# Changing a minibinder against a DUF982 protein, trial by trial

The target is a DUF982 domain-containing protein from an unclassified Mesorhizobium.

Target sequence: MSIMWWNGRVPVRGDRVGIIEMVGDVQKASQKLLGWNLGGPRWAQAVQACMEALEGRITPDEARDAFREAAAEQGMYLPNLAVSPQVTLQ

Starting binder sequence: SKKIKMAKKRIRILKNLPKYLAAVLLFIYLAIDESEDKKEKKVFKKVYKLLKEALDKFRKNGVDYNNISDDYLFEFSKVIDKILEILEEAEN

All structures here are computed, so every effect on binding is a prediction rather than a measurement.

## Trial 1: His30 and Tyr59

With histidine in place of Leu30 and tyrosine in place of Arg59 in the binder, predicted binding is essentially unchanged. Leu30, on binder helix 2, rests against target Ser30; histidine hydrogen-bonds to that serine and meets target Gln31. On helix 3, tyrosine removes a positive charge near target Arg57 and contacts target Glu52. These plausible interactions bring no net gain, so the starting design remains the incumbent, the best design so far.

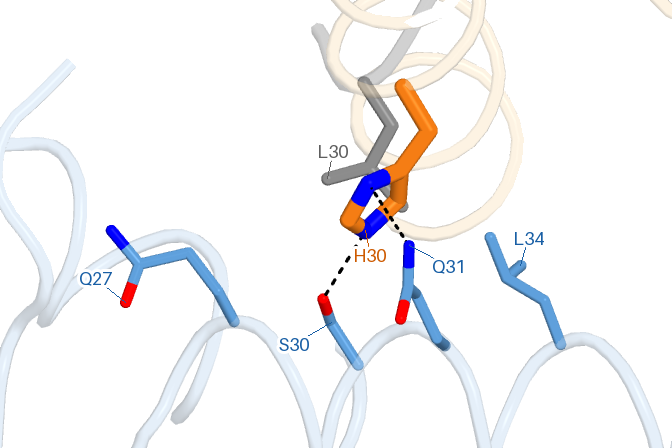
Histidine (orange) in place of binder Leu30 (gray), with target residues including Ser30 and Gln31 in blue. The close-ups each come from a single predicted structure, whose polar contacts are dashed; the text counts only contacts that most of the models share.

## Trial 2: Ser22, Leu29 and Val30

The binder takes serine in place of Ala22, leucine in place of Tyr29 and valine in place of Leu30. Predicted binding stays about level. Serine, like alanine, only grazes target Val47 and Met51. Leu29 keeps the contact with target Leu54 and adds Met51, while the shorter Val30 draws back from target Ser30. Gains and losses may cancel, and the incumbent stays.

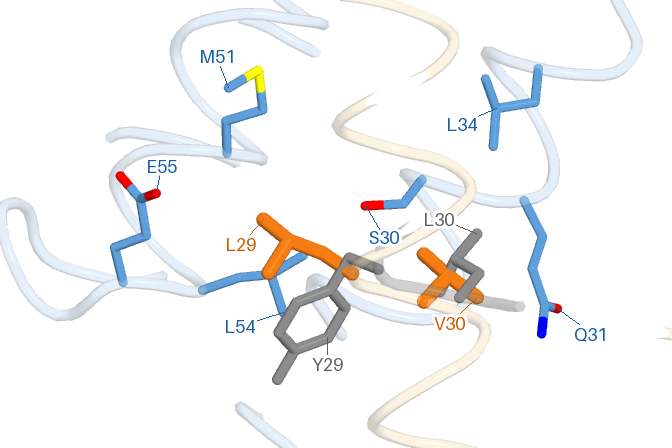
Leucine in place of binder Tyr29 and valine in place of Leu30, with target Ser30, Met51 and Leu54.

## Trial 3: Phe26

Phenylalanine in place of binder Leu26 is expected to hurt binding badly. The leucine nestles among target Ser30, Leu34 and Met51, whereas the variant cannot be placed reliably on the target. The ring may be too bulky for this spot, and Leu26 is retained.

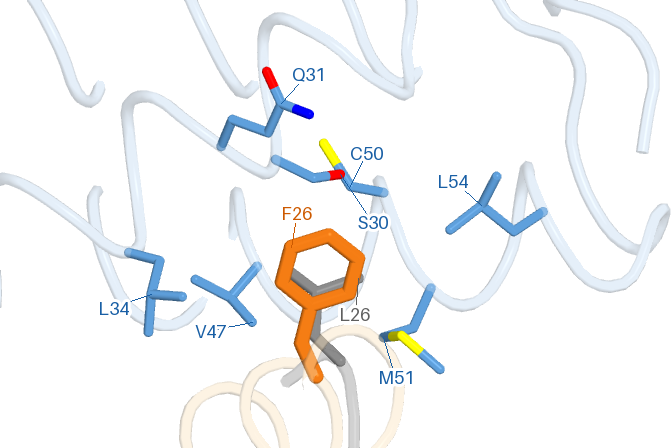
Phenylalanine in place of binder Leu26, with target Ser30, Leu34 and Met51.

## Trial 4: Ala80

Alanine in place of binder Ile80 leaves predicted binding much the same. This position lies on helix 4, where neither side chain makes lasting contact with the target. The change is not kept.

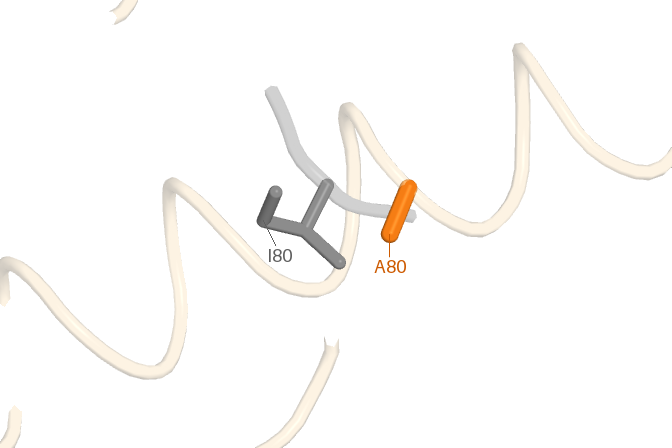
Alanine in place of binder Ile80, with no target residue near enough to show.

## Trial 5: Thr22

Predicted binding is improved by threonine in place of binder Ala22. Alanine only skims target Val47 and Met51, but threonine settles against both and against Gln48. Serine made no such gain in contact in trial 2, suggesting that threonine's extra methyl group matters more than its hydroxyl. This design becomes the incumbent.

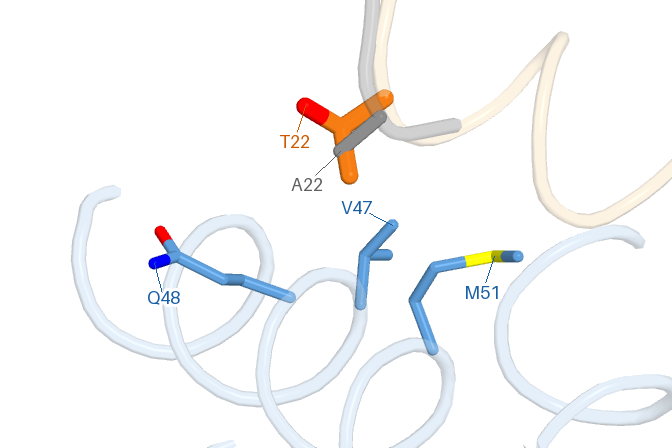
Threonine in place of binder Ala22, with target Val47, Gln48 and Met51.

## Trial 6: Ile23, Tyr25 and Leu54

Together, isoleucine in place of binder Ala23, tyrosine in place of Leu25 and leucine in place of Ala54 are expected to help binding. The incumbent's Leu25 hardly reaches target Met51. Tyrosine lies against both Met51 and Glu55 and hydrogen-bonds to the glutamate, suiting a surface that is part nonpolar and part charged. Binder Ile23 keeps alanine's contact with target Trp43, while binder Leu54 has no consistent target partner.

Tyr25 offers the most visible explanation, but this trial cannot divide the credit. All three changes carry forward.

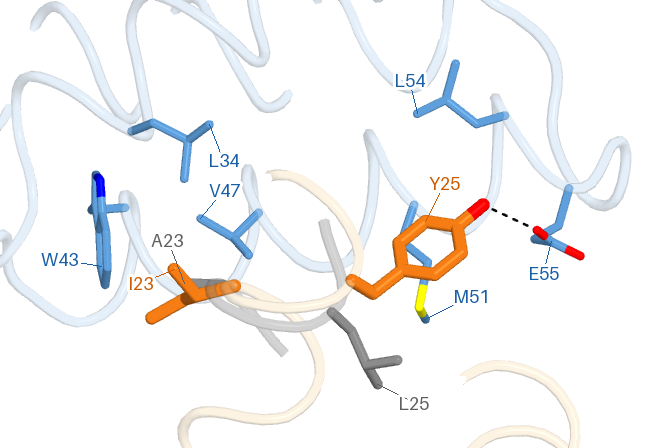
Isoleucine in place of binder Ala23 and tyrosine in place of Leu25, with target Trp43, Met51 and Glu55.

## Trial 7: Met33

Methionine in place of binder Asp33 improves predicted binding. The short, charged aspartate only brushes target Met1 and Gln27, while the longer, flexible methionine fits against both. Extending the nonpolar face of helix 2 probably accounts for the gain. Nearby, target Arg57 loses both a salt bridge to binder Asp56 and a like-charge encounter with binder Lys52. Met33 joins the incumbent.

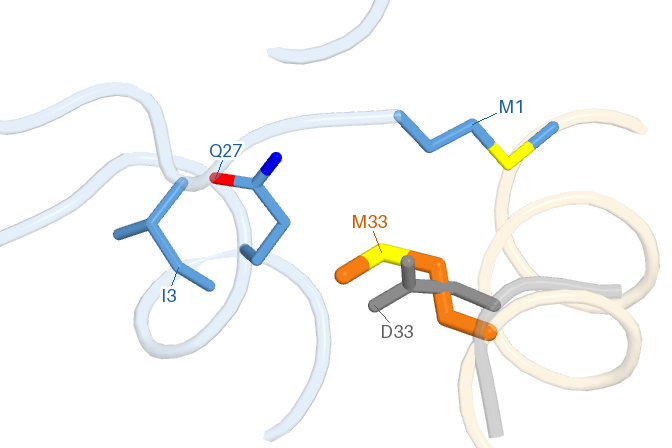
Methionine in place of binder Asp33, with target Met1, Ile3 and Gln27.

## Trial 8: Val22 and Asn56

With valine in place of binder Thr22 and asparagine in place of Asp56, predicted binding is improved. Valine has threonine's branched shape and holds on to target Val47 and Met51, though it gives up a hydrogen bond that threonine now makes to Gln48. On helix 3, asparagine removes a negative charge beside target Glu55 and hydrogen-bonds to target Arg57. Relief of repulsion may contribute, but neither change is tested alone. Both are kept.

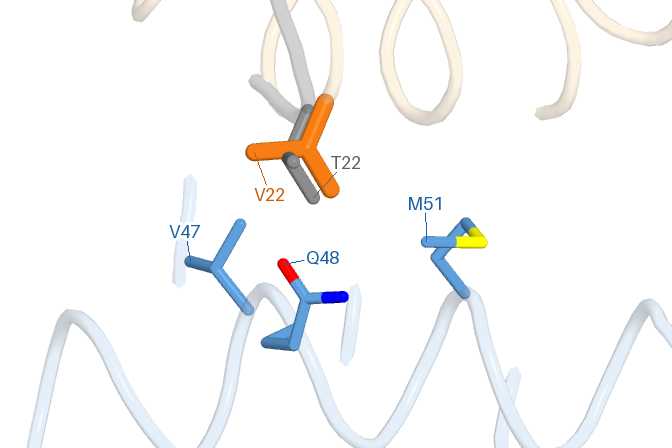
Valine in place of binder Thr22, with target Val47, Gln48 and Met51.

## Trial 9: Phe25, Val32 and Ile59

This trial puts phenylalanine in place of binder Tyr25, valine in place of Ile32 and isoleucine in place of Arg59. Predicted binding is sharply reduced. Lacking the hydroxyl, Phe25 keeps target Met51 but loses Leu54 and Glu55, including the hydrogen bond. Val32 still meets target Met1, and Ile59 touches target Met51 and Arg57.

The salt bridge from binder Lys52 to target Glu55 also disappears, although binder Asn56 shifts its hydrogen bond to that glutamate. Disruption around Glu55 is a plausible cause, but the changes are not separated. None is adopted.

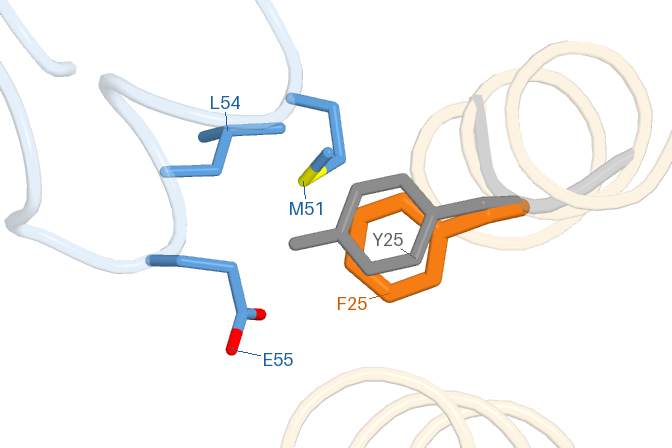
Phenylalanine in place of binder Tyr25, with target Met51, Leu54 and Glu55.

## Trial 10: Gln26 and Ile59

Glutamine in place of binder Leu26, paired with isoleucine in place of Arg59, is expected to hurt binding severely. The incumbent's Leu26 sits among target Ser30, Val47, Cys50 and Met51, and its Arg59 lies against target Arg57. No dependable arrangement emerges for the variant. A polar amide probably suits the leucine's largely nonpolar site poorly, though Ile59 may share the blame. The incumbent stands.

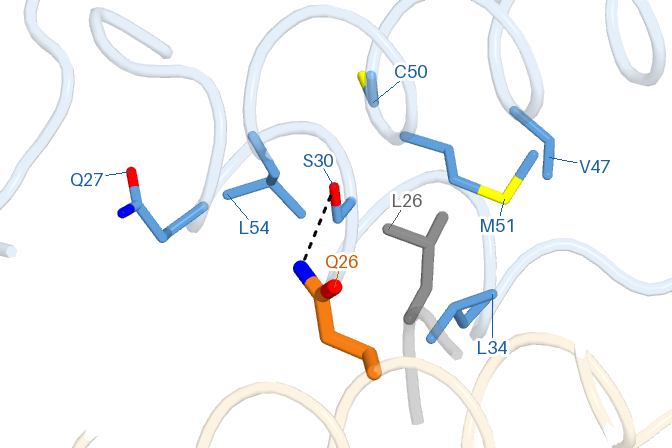
Glutamine in place of binder Leu26, with target Ser30, Val47, Cys50 and Met51.

## Trial 11: Ile26 and Asn27

Isoleucine in place of binder Leu26 and asparagine in place of Phe27 greatly reduce predicted binding. Leu26 is well surrounded by the target, whereas Phe27 only grazes target Leu34. The variant's placement is too uncertain to read new contacts. Isoleucine branches closer to the backbone than leucine and may fit poorly, but losing the neighboring ring could also matter. Both changes are dropped.

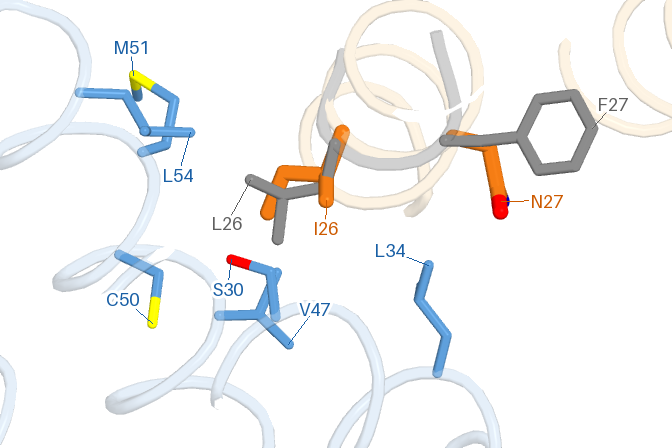
Isoleucine in place of binder Leu26 and asparagine in place of Phe27, with target Leu34, Cys50 and Met51.

## Trial 12: Lys29

Predicted binding is much reduced with lysine in place of binder Tyr29. Tyrosine spans target Met1, Gln27 and Leu54, of which lysine retains only Leu54. Binder Tyr25, Leu26 and Leu30 also lose some of their partners. A slender, charged chain seems a poor substitute for the ring. Since leucine was tolerated amid other changes in trial 2, nonpolar surface may matter more than aromaticity. Tyr29 stays.

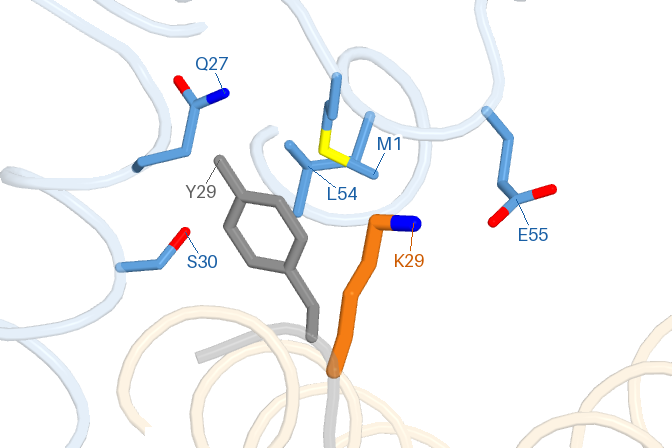
Lysine in place of binder Tyr29, with target Met1, Gln27 and Leu54.

## Trial 13: Asn25

Asparagine in place of binder Tyr25 is expected to hurt binding greatly. It loses target Leu54 and Glu55 and scarcely reaches Met51. Although asparagine can form hydrogen bonds, it appears too short to reproduce tyrosine's bond or cover the same surface. The incumbent is retained.

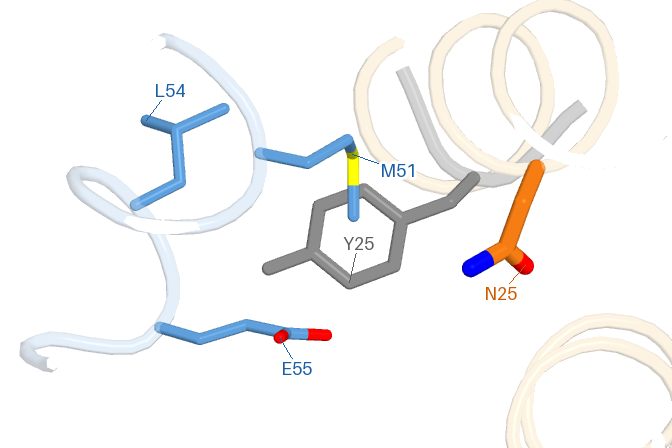
Asparagine in place of binder Tyr25, with target Met51, Leu54 and Glu55.

## Trial 14: Phe30

With phenylalanine in place of binder Leu30, predicted binding is reduced. The ring keeps target Gln27, Ser30 and Gln31 and adds Leu34. However, binder Leu26 trades target Val47 and Cys50 for Leu34, and binder Tyr25 loses target Leu54. The added bulk may nudge helix 2 out of position, so a local gain can cost contacts elsewhere. Leu30 remains.

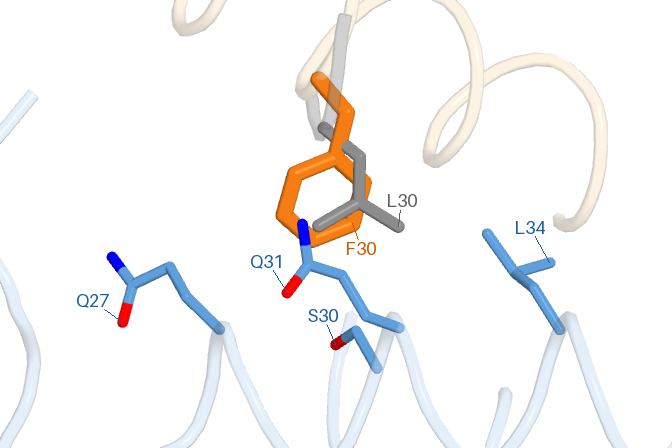
Phenylalanine in place of binder Leu30, with target Gln27, Ser30, Gln31 and Leu34.

## Trial 15: Met27, Trp29 and Pro30

The binder receives methionine in place of Phe27, tryptophan in place of Tyr29 and proline in place of Leu30. Predicted binding is steeply reduced. The binder sits differently, with Met27 against target Val47, Gln48 and Met51. Trp29 leaves tyrosine's partners for glancing contact with target Leu38 and Trp43, and Pro30 holds none of leucine's contacts. Proline lacks the backbone hydrogen that helices use for bonding and may distort helix 2, though its effect is not isolated. The incumbent holds.

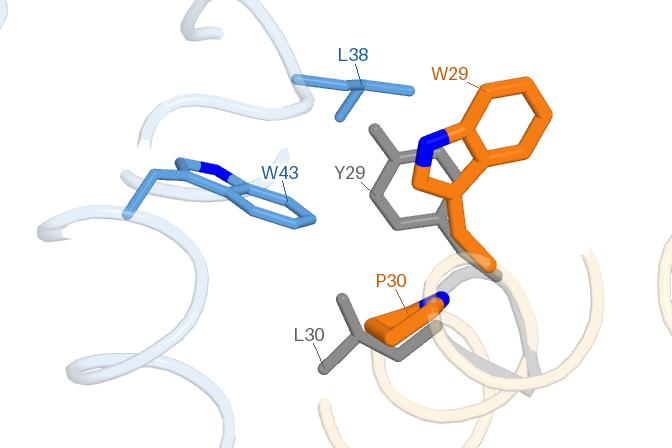
Tryptophan in place of binder Tyr29 and proline in place of Leu30, with the old binder overlaid on the new pose beside target Leu38 and Trp43.

## Trial 16: Lys59

Lysine in place of binder Arg59 leaves predicted binding practically unchanged. Lysine gains a salt bridge to target Glu52 but, like arginine, holds a positive charge against target Arg57. The contacts do not explain why the new bridge yields no benefit. Arg59 is kept.

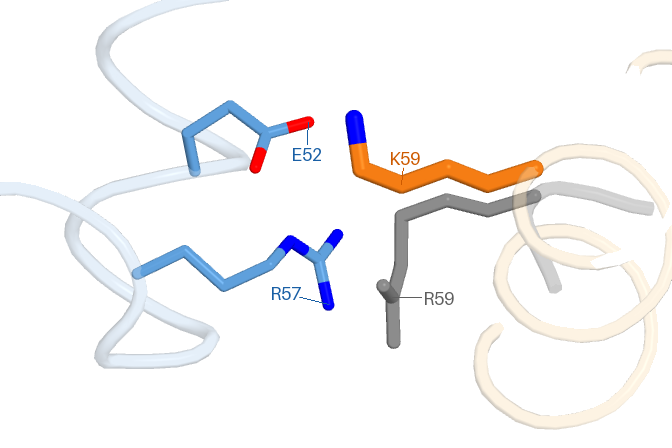
Lysine in place of binder Arg59, with target Glu52 and Arg57.

## Trial 17: Lys25

Lysine in place of binder Tyr25 strongly reduces predicted binding. It keeps target Met51 and forms a salt bridge with Glu55, but loses target Leu54 and brings a positive charge near Arg57. Taken with phenylalanine and asparagine, this suggests that the site favors a broad ring and a hydrogen-bonding tip together. Tyr25 is retained.

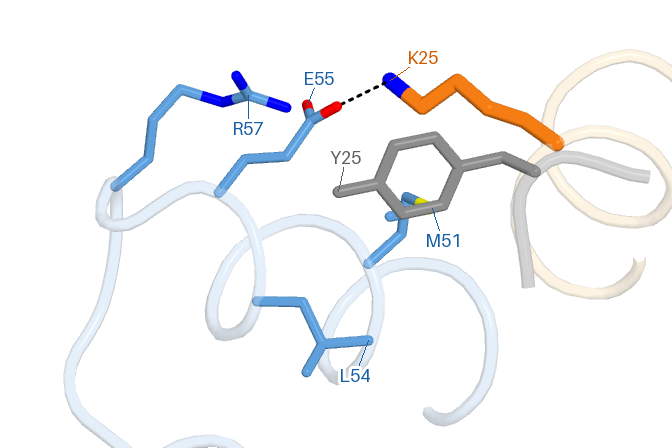
Lysine in place of binder Tyr25, with target Met51, Leu54, Glu55 and Arg57.

## The final design

The best design overall is the incumbent from trial 8, carrying Val22, Ile23, Tyr25, Met33, Leu54 and Asn56. Its predicted binding is greatly improved over the start, and its interface is modeled with confidence.

Final binder sequence: SKKIKMAKKRIRILKNLPKYLVIVYLFIYLAIMESEDKKEKKVFKKVYKLLKELLNKFRKNGVDYNNISDDYLFEFSKVIDKILEILEEAEN

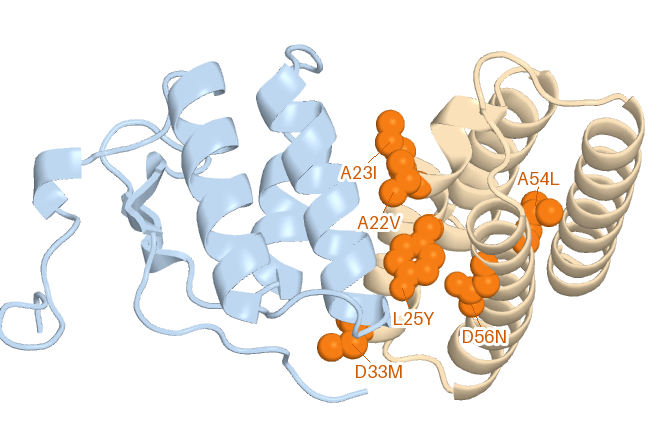
The whole final complex, with the target pale blue, the binder pale orange and side chains that differ from the start as orange spheres.

## What this target wants from a binder

The predictions favor a largely nonpolar face on binder helix 2, centered on Tyr25, Leu26 and Tyr29. Position 26 does best with leucine, fitted among target Ser30, Val47, Cys50 and Met51. Position 25 favors tyrosine, which covers target Met51 and Leu54 while hydrogen-bonding to Glu55. Position 29 favors ample nonpolar surface against target Leu54, with tyrosine also reaching Met1 and Gln27.

Around this center, the models favor a small branched side chain at binder position 22, leucine over phenylalanine at 30, and methionine at 33. On helix 3, binder Lys52 pairs with target Glu55 and neutral Asn56 bonds to target Arg57, though their separate contributions are untested.

The predictions argue against replacing binder Leu26, shortening Tyr25, or putting lysine at 25 or 29. Removing the Tyr25 hydroxyl and placing proline in helix 2 also look risky, though both were tried only alongside other changes. An added hydrogen bond or salt bridge is not by itself expected to help, especially if it costs the close fit of helix 2.